The target was a DUF1573 domain-containing protein from Zooshikellaceae, possibly just one domain of it: MKITKIAALAGALITSPFVAAEGTKEVLMGVDILPNSIELHVASGGCTSANSFTINVDKTASPHSVTVLRVQPDFCEAHIPDGIKVSFDRAALGLDGKVEFILTNKIGNTSTLQ

The starting antibody Fv, with heavy (HC) and light (LC) chains each numbered sequentially, was: VH: EVQLVESGGGLIQPGGSLRLSCAASGLTLINRHLSWVRQAPGKGLEWVSVINDKNFTNYADSVKGRFTISRDNSKNTLYLQMNSLRAEDTAVYYCARLHRIDNSWGQGTLVTVSS VL: DIQMTQSPSSLSASVGDRVTITCQASQDISNKLNWYQQKPGKAPKLLIYDASKLHTGVPSRFSGSGSGTDFTFTISSLQPEDIATYYCQQHNSQTKTFGQGTRLEIK

Here is the predicted structure of the unmutated complex.
Amino acid sequence: MKITKIAALAGALITSPFVAAEGTKEVLMGVDILPNSIELHVASGGCTSANSFTINVDKTASPHSVTVLRVQPDFCEAHIPDGIKVSFDRAALGLDGKVEFILTNKIGNTSTLQ
Amino acid sequence: EVQLVESGGGLIQPGGSLRLSCAASGLTLINRHLSWVRQAPGKGLEWVSVINDKNFTNYADSVKGRFTISRDNSKNTLYLQMNSLRAEDTAVYYCARLHRIDNSWGQGTLVTVSS
Amino acid sequence: DIQMTQSPSSLSASVGDRVTITCQASQDISNKLNWYQQKPGKAPKLLIYDASKLHTGVPSRFSGSGSGTDFTFTISSLQPEDIATYYCQQHNSQTKTFGQGTRLEIK
Repeated sequence: MKITKIAALAGALITSPFVAAEGTKEVLMGVDILPNSIELHVASGGCTSANSFTINVDKTASPHSVTVLRVQPDFCEAHIPDGIKVSFDRAALGLDGKVEFILTNKIGNTSTLQ
Repeated sequence: EVQLVESGGGLIQPGGSLRLSCAASGLTLINRHLSWVRQAPGKGLEWVSVINDKNFTNYADSVKGRFTISRDNSKNTLYLQMNSLRAEDTAVYYCARLHRIDNSWGQGTLVTVSS
Repeated sequence: DIQMTQSPSSLSASVGDRVTITCQASQDISNKLNWYQQKPGKAPKLLIYDASKLHTGVPSRFSGSGSGTDFTFTISSLQPEDIATYYCQQHNSQTKTFGQGTRLEIK
């Protein structure tokens, strides 16, 4: 219910383009699901880090549905053809232990076509 | 051979609008970083704007809010919409691919903003 | 924005001379610096990428070095066709920035 924190007042409007619409579903170069973490292989122009992504978890689905969204575009033009790896803690996402989950992201080579 | 050809430059009064085009051949523009770079007469190069491989855009502070970069993949063409033009926007505008693998520049199109 | 300051702003040299141009970044840009040559009436042409790597087809008399904030571009033996303005450009941030340029003339 995070949307309501602004609606109380003036005309400061929910026209903010950043609410949830900023994230784009990433085509991953790879993924490694480890005992305590999810390691993502992602494209980078040199300005990508873990902070470039948000991990959405739909816990009403069975198995849980996990989607990686890019929330910070990369405009840097370093040549990094092999991409980079970023890691997320499974416990912090509620995905630790025996919790079953799937990723909804496609895995492919389109991220390397810079 | 990659070719980038700019067009749409000309003389415009302050406050006016102009749209530049950059037609590409030998390179498809889809999923690539593309930039506009300008050069005022007798001055140095100034980066203006970029559209990235995911169609997100960024701008130099000097043009933010006034200029809009876009791309039409079906026409293999990059655009720069320039609004609220000022005398300091007078420059040759280059369409450029700044990547080291396929670095390429157009020949430029002159925009003159003068009353 | 990362500011790029070139030195000198202009210079004259004789054919065969060693020419050195420097570029200083306002903050650490690692090795993410390119050098361009622009001849009068022409678009810029990439010479050096990532501080020290020669772009394809560029003569070996051109070289670059440095990392962090201080970078150097060198022409080992100046040729008549090297008359141009030279620019550095950083690509370590979400914006790009060019140096103000160095005009090179033949004496």

Every structure and effect reported here came from a model's prediction of the interface, not from measurement.

## Trial 1: HC S35F, V50T, F56N and LC Q94P

HC S35 grazed target E77, HC V50 rested against target F75, and HC F56 lay across target T24, P73 and F75. LC Q94 touched target C47 and F75 and hydrogen-bonded to the backbone of P73 and F75. Mutating all four was strongly disfavored by the calculation, which could not place the variant reliably. Three neighbors of target F75 had changed together, so no single cause could be identified.

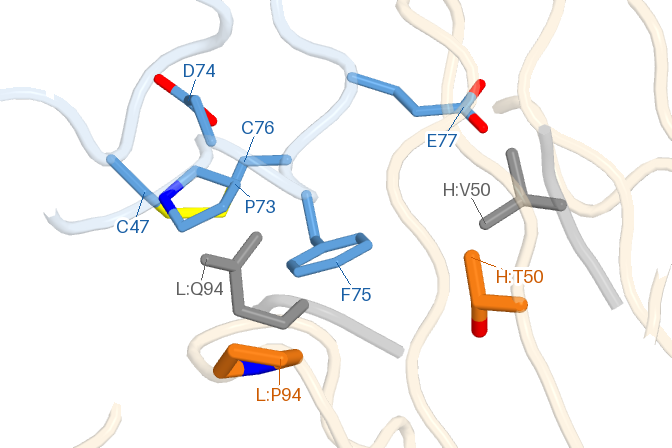
LC Q94P and HC V50T near target C47 and P73 to E77, with old side chains gray, new ones orange and target residues blue. In every panel, a dashed line is a polar contact in that particular model; a bond that most other predictions lack is treated as absent in the text.

## Trial 2: HC V50F

This trial enlarged HC V50, the CDR-H2 valine against target F75. The variant was far less likely to bind, by the model, than the starting design, and no dependable pose emerged. Both side chains are hydrophobic, so size was the probable problem: a second ring may have crowded the space that target F75 needed.

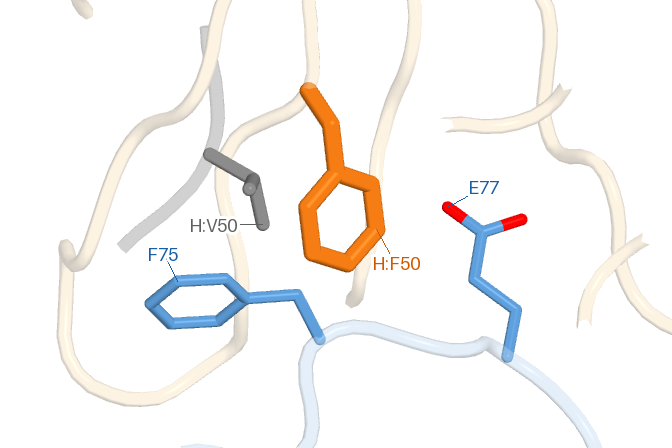
HC V50F with target F75 and E77.

## Trial 3: HC S35E, K54G, F56G and LC S93L

Three of these residues made only glancing contacts: HC S35 with target E77, HC K54 with target S111, and LC S93 with target C47 and C76. HC F56 covered target T24, P73 and F75. A much weaker binder was expected, and its position on the target was uncertain. An acid near target E77 or two glycines loosening CDR-H2 could have been responsible.

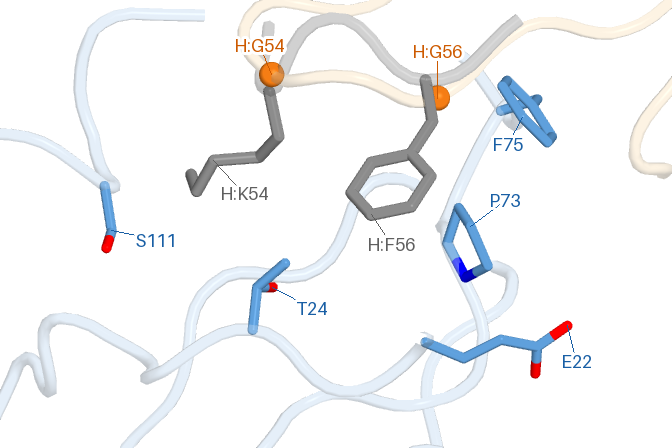
HC F56G and K54G laid onto the earlier pose, near target T24, P73, F75 and S111.

## Trial 4: HC H33F

In CDR-H1, HC H33 hydrogen-bonded to the backbone of target D74 and leaned against F75 and E77. The calculation favored phenylalanine, and this variant became the running best. HC F33 lost the hydrogen bond but lay against all three target residues. A larger, nonpolar ring apparently fitted this stretch of loop well enough to outweigh the lost bond.

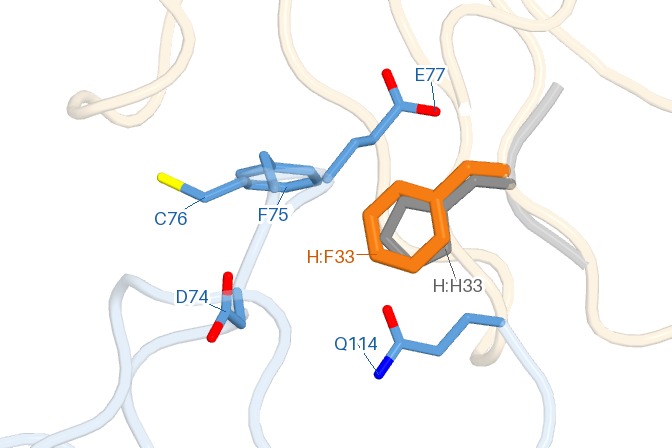
HC H33F with target D74 to E77 and Q114.

## Trial 5: HC N31L, D53I, T57I and LC N92V

Four polar residues became hydrophobic. HC N31 had sat against target L113, while HC D53 brushed target S111 and L113, HC T57 target F75, and LC N92 target C47 and C76. By the model, binding was much less likely than for the running best, and no trustworthy pose was found. These polar groups may have helped shape the antibody loops, though their roles were not separated.

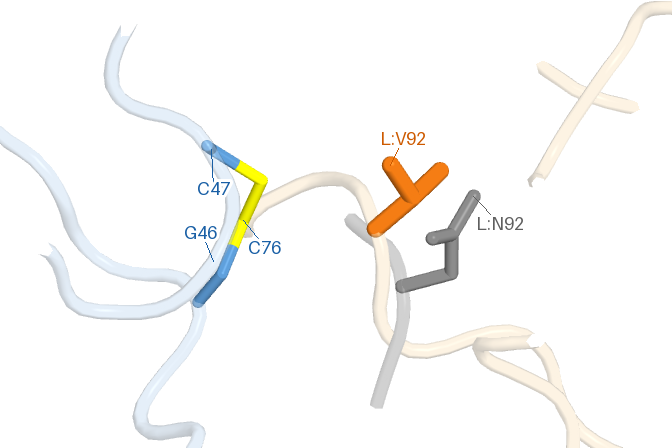
LC N92V with target G46, C47 and C76.

## Trial 6: HC F56D

An aspartate replaced HC F56, whose ring touched target T24, P73 and F75. The calculation was essentially indifferent, and the running best stood. HC D56 still reached target P73 and F75, though not T24, and HC K54 came near the like-charged target R70. The ring at this position seemed dispensable.

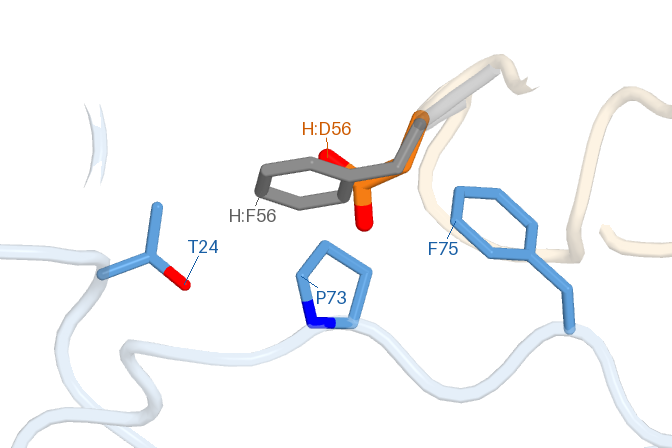
HC F56D with target T24, P73 and F75.

## Trial 7: HC K54R, F56D, I101L and LC H55Y

HC K54 skimmed target T110 and S111, HC F56 lay on target T24, P73 and F75, and HC I101 met target H79. LC H55 had no consistent target contact. The variant was expected to be a stronger binder, and all four mutations entered the running best.

HC R54 formed a salt bridge with target E26, despite sitting near target R70. HC D56 kept contact with target P73 and F75, HC L101 stayed against target H79, and LC Y55 remained out of steady contact. The salt bridge was a plausible contributor, since HC F56D alone had been neutral, but HC K54R was never tested by itself.

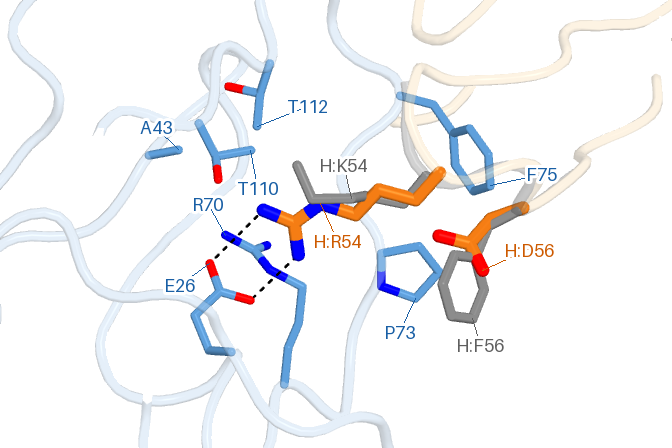
HC F56D and K54R with target E26, R70, P73 and F75.

## Trial 8: HC L98K, H99Q and LC S93K, Q94F

In CDR-H3, HC L98 lightly touched target E77, and HC H99 grazed target E77, H79 and Q114. In CDR-L3, LC S93 brushed target C47 and C76, while LC Q94 met target C47 and held the backbone of P73 and F75. The calculation heavily disfavored the combination.

HC K98 made a salt bridge with target E77, but the pose shifted and HC F33 lost its contact with that residue. LC F94 touched target F75 without the backbone hydrogen bonds, and HC Q99 and LC K93 made only faint contacts. The new charge pair apparently could not make up for the disturbed fit.

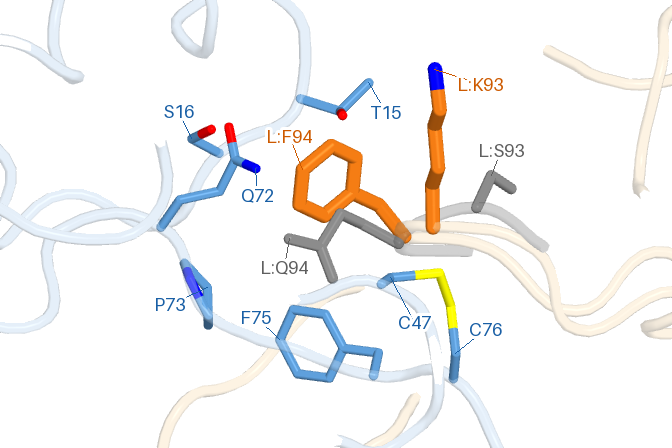
LC Q94F and S93K, with the old binder laid onto the new pose, near target C47, P73, F75 and C76.

## Trial 9: HC R32K

HC R32, in CDR-H1, only just reached target Q114. With lysine there, predicted binding was about the same, and the mutation was not kept. HC K32 had no stable target contact, while HC L98 gained a backbone hydrogen bond to target E77. The arginine's contact had probably contributed little.

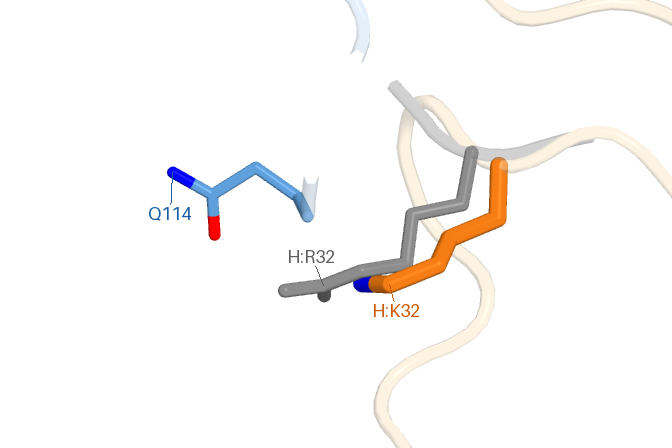
HC R32K with target Q114.

## Trial 10: HC R100P

In the running best, HC R100 of CDR-H3 made only a marginal contact with target H79. Proline made the design more likely to bind, by the model, and was carried forward.

HC P100 itself merely skimmed target E77 and H79. However, HC H99 gained a backbone hydrogen bond to target E77 and contact with Q114, and LC H91 settled against target A78. Proline restricts the backbone, so it may have held the loop in a shape that suited its neighbors.

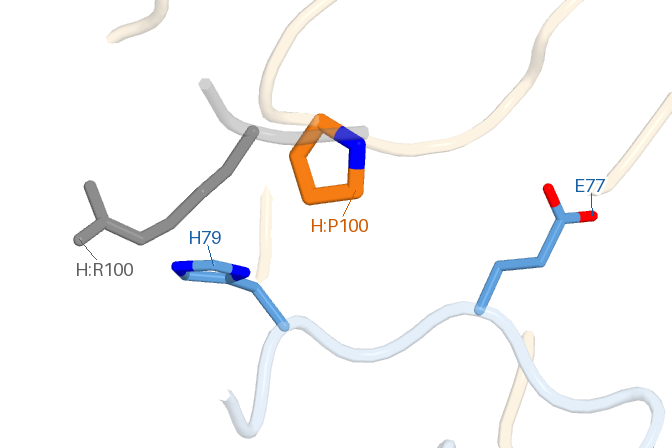
HC R100P with target E77 and H79.

## Trial 11: LC Q94F

LC Q94, still touching target C47 and hydrogen-bonded to the backbone of P73 and F75, was now mutated alone. The variant was expected to be a weaker binder than the running best. LC F94 touched target C47, Q72, F75 and C76, and LC K32 gained a hydrogen bond to the backbone of target G46. Both original hydrogen bonds were gone, however, which suggested that they mattered more than broad contact.

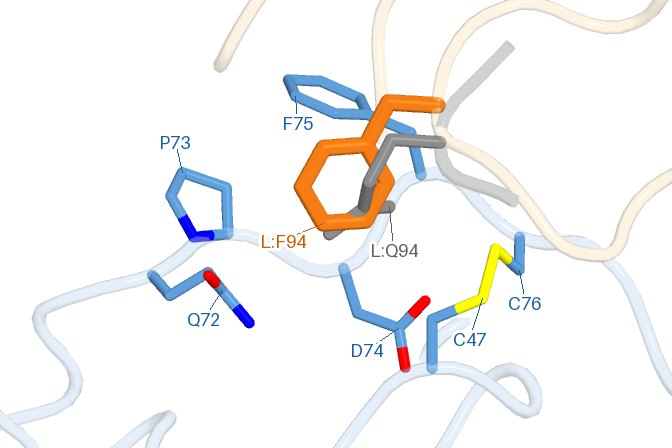
LC Q94F with target C47 and Q72 to C76.

## Trial 12: HC N58K

HC N58 bordered target F75 from CDR-H2. Lysine was neither favored nor disfavored by the calculation, leaving the running best unchanged. HC K58 also lay against target F75, presumably because its hydrocarbon stem could stand in for the asparagine.

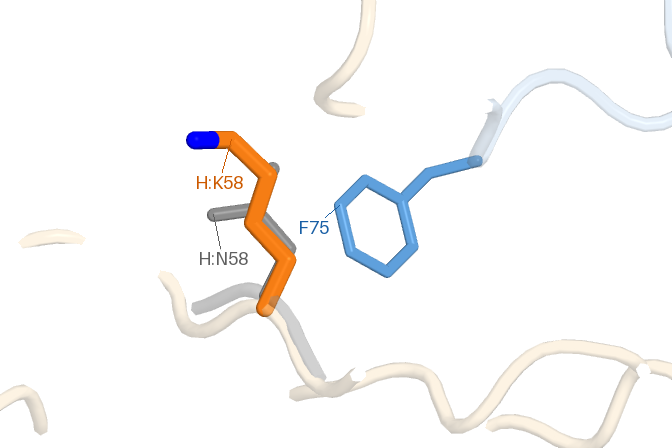
HC N58K with target F75.

## Trial 13: HC L98T

Threonine replaced HC L98, which had only slight contact with target E77. The model rated this variant far less likely to bind. HC T98 hydrogen-bonded to target E77, and LC H91 also met that residue, but HC F33 lost contact with target E77 and L113, and HC N52 lost its bond to the backbone of target D74. As in trial 8, a polar residue here engaged the glutamate while HC F33 lost it. The leucine probably supported the arrangement of the surrounding residues.

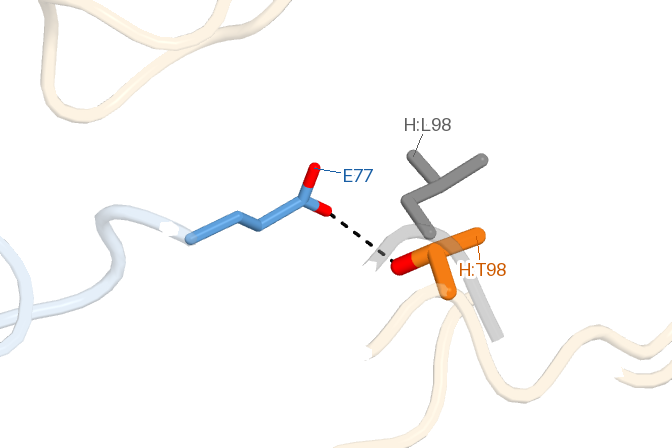
HC L98T with target E77.

## Trial 14: LC Q94N

This mutation shortened LC Q94, the residue touching target C47 and bonded to the backbone of P73 and F75, by one carbon. Binding was expected to be about equally strong, so glutamine stayed. LC N94 lost contact with target C47 but preserved both hydrogen bonds. Set beside phenylalanine, this pointed to the amide as the useful feature.

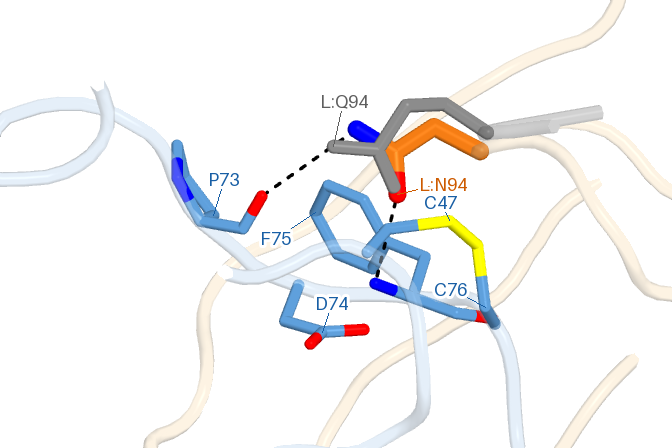
LC Q94N with target C47, P73 and F75.

## Trial 15: HC V50D

An acid took the place of HC V50, next to target F75. The calculation disfavored it by a wide margin. HC D50 still touched target F75 but sat close to the negatively charged E77, and HC D53 lost a hydrogen bond to the backbone of target L113. Repulsion and the cost of burying a charge were likely reasons. Together with trial 2, this suggested a site suited to a small, uncharged side chain.

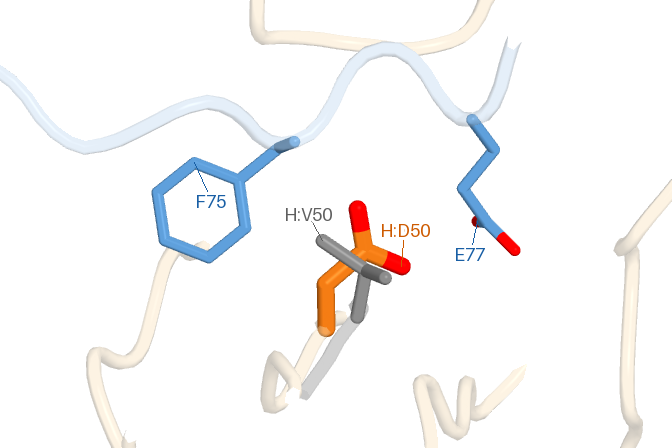
HC V50D with target F75 and E77.

## What this target wants

The best design overall came from trial 10 and carried HC H33F, K54R, F56D, R100P and I101L, plus LC H55Y. It had a confidently modelled interface and was expected to be a much stronger binder than the start.

Its sequence was: VH: EVQLVESGGGLIQPGGSLRLSCAASGLTLINRFLSWVRQAPGKGLEWVSVINDRNDTNYADSVKGRFTISRDNSKNTLYLQMNSLRAEDTAVYYCARLHPLDNSWGQGTLVTVSS VL: DIQMTQSPSSLSASVGDRVTITCQASQDISNKLNWYQQKPGKAPKLLIYDASKLYTGVPSRFSGSGSGTDFTFTISSLQPEDIATYYCQQHNSQTKTFGQGTRLEIK

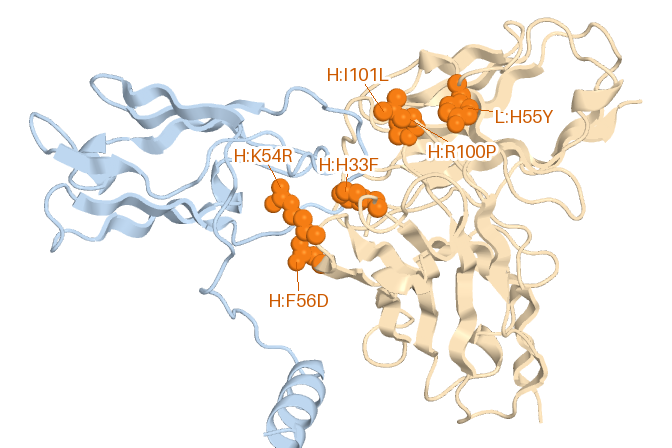
The final complex, with the target pale blue, the binder pale orange and the side chains that differ from the start as orange spheres.

The predictions favored a close fit around the target loop from P73 to H79, centered on F75. That meant a nonpolar ring at HC 33, a compact valine at HC 50 and an amide at LC 94 to bond with the target backbone. HC N52 and LC K96 also bonded to that backbone, and the lysine paired with target E77, though neither was varied. HC 56 and HC 58 tolerated charged replacements.

In CDR-H3, the model preferred leucine at HC 98 and proline at HC 100, probably for their effect on neighboring residues. HC F33, D53, R97 and H99 held target L113 and Q114. Arginine at HC 54 reached target E26, although it was favored only as part of a group.

The predictions argued against bulk or negative charge at HC 50, a polar residue at HC 98, and a ring in place of the amide at LC 94. A new contact tended not to help when it cost the existing hold on the target loop.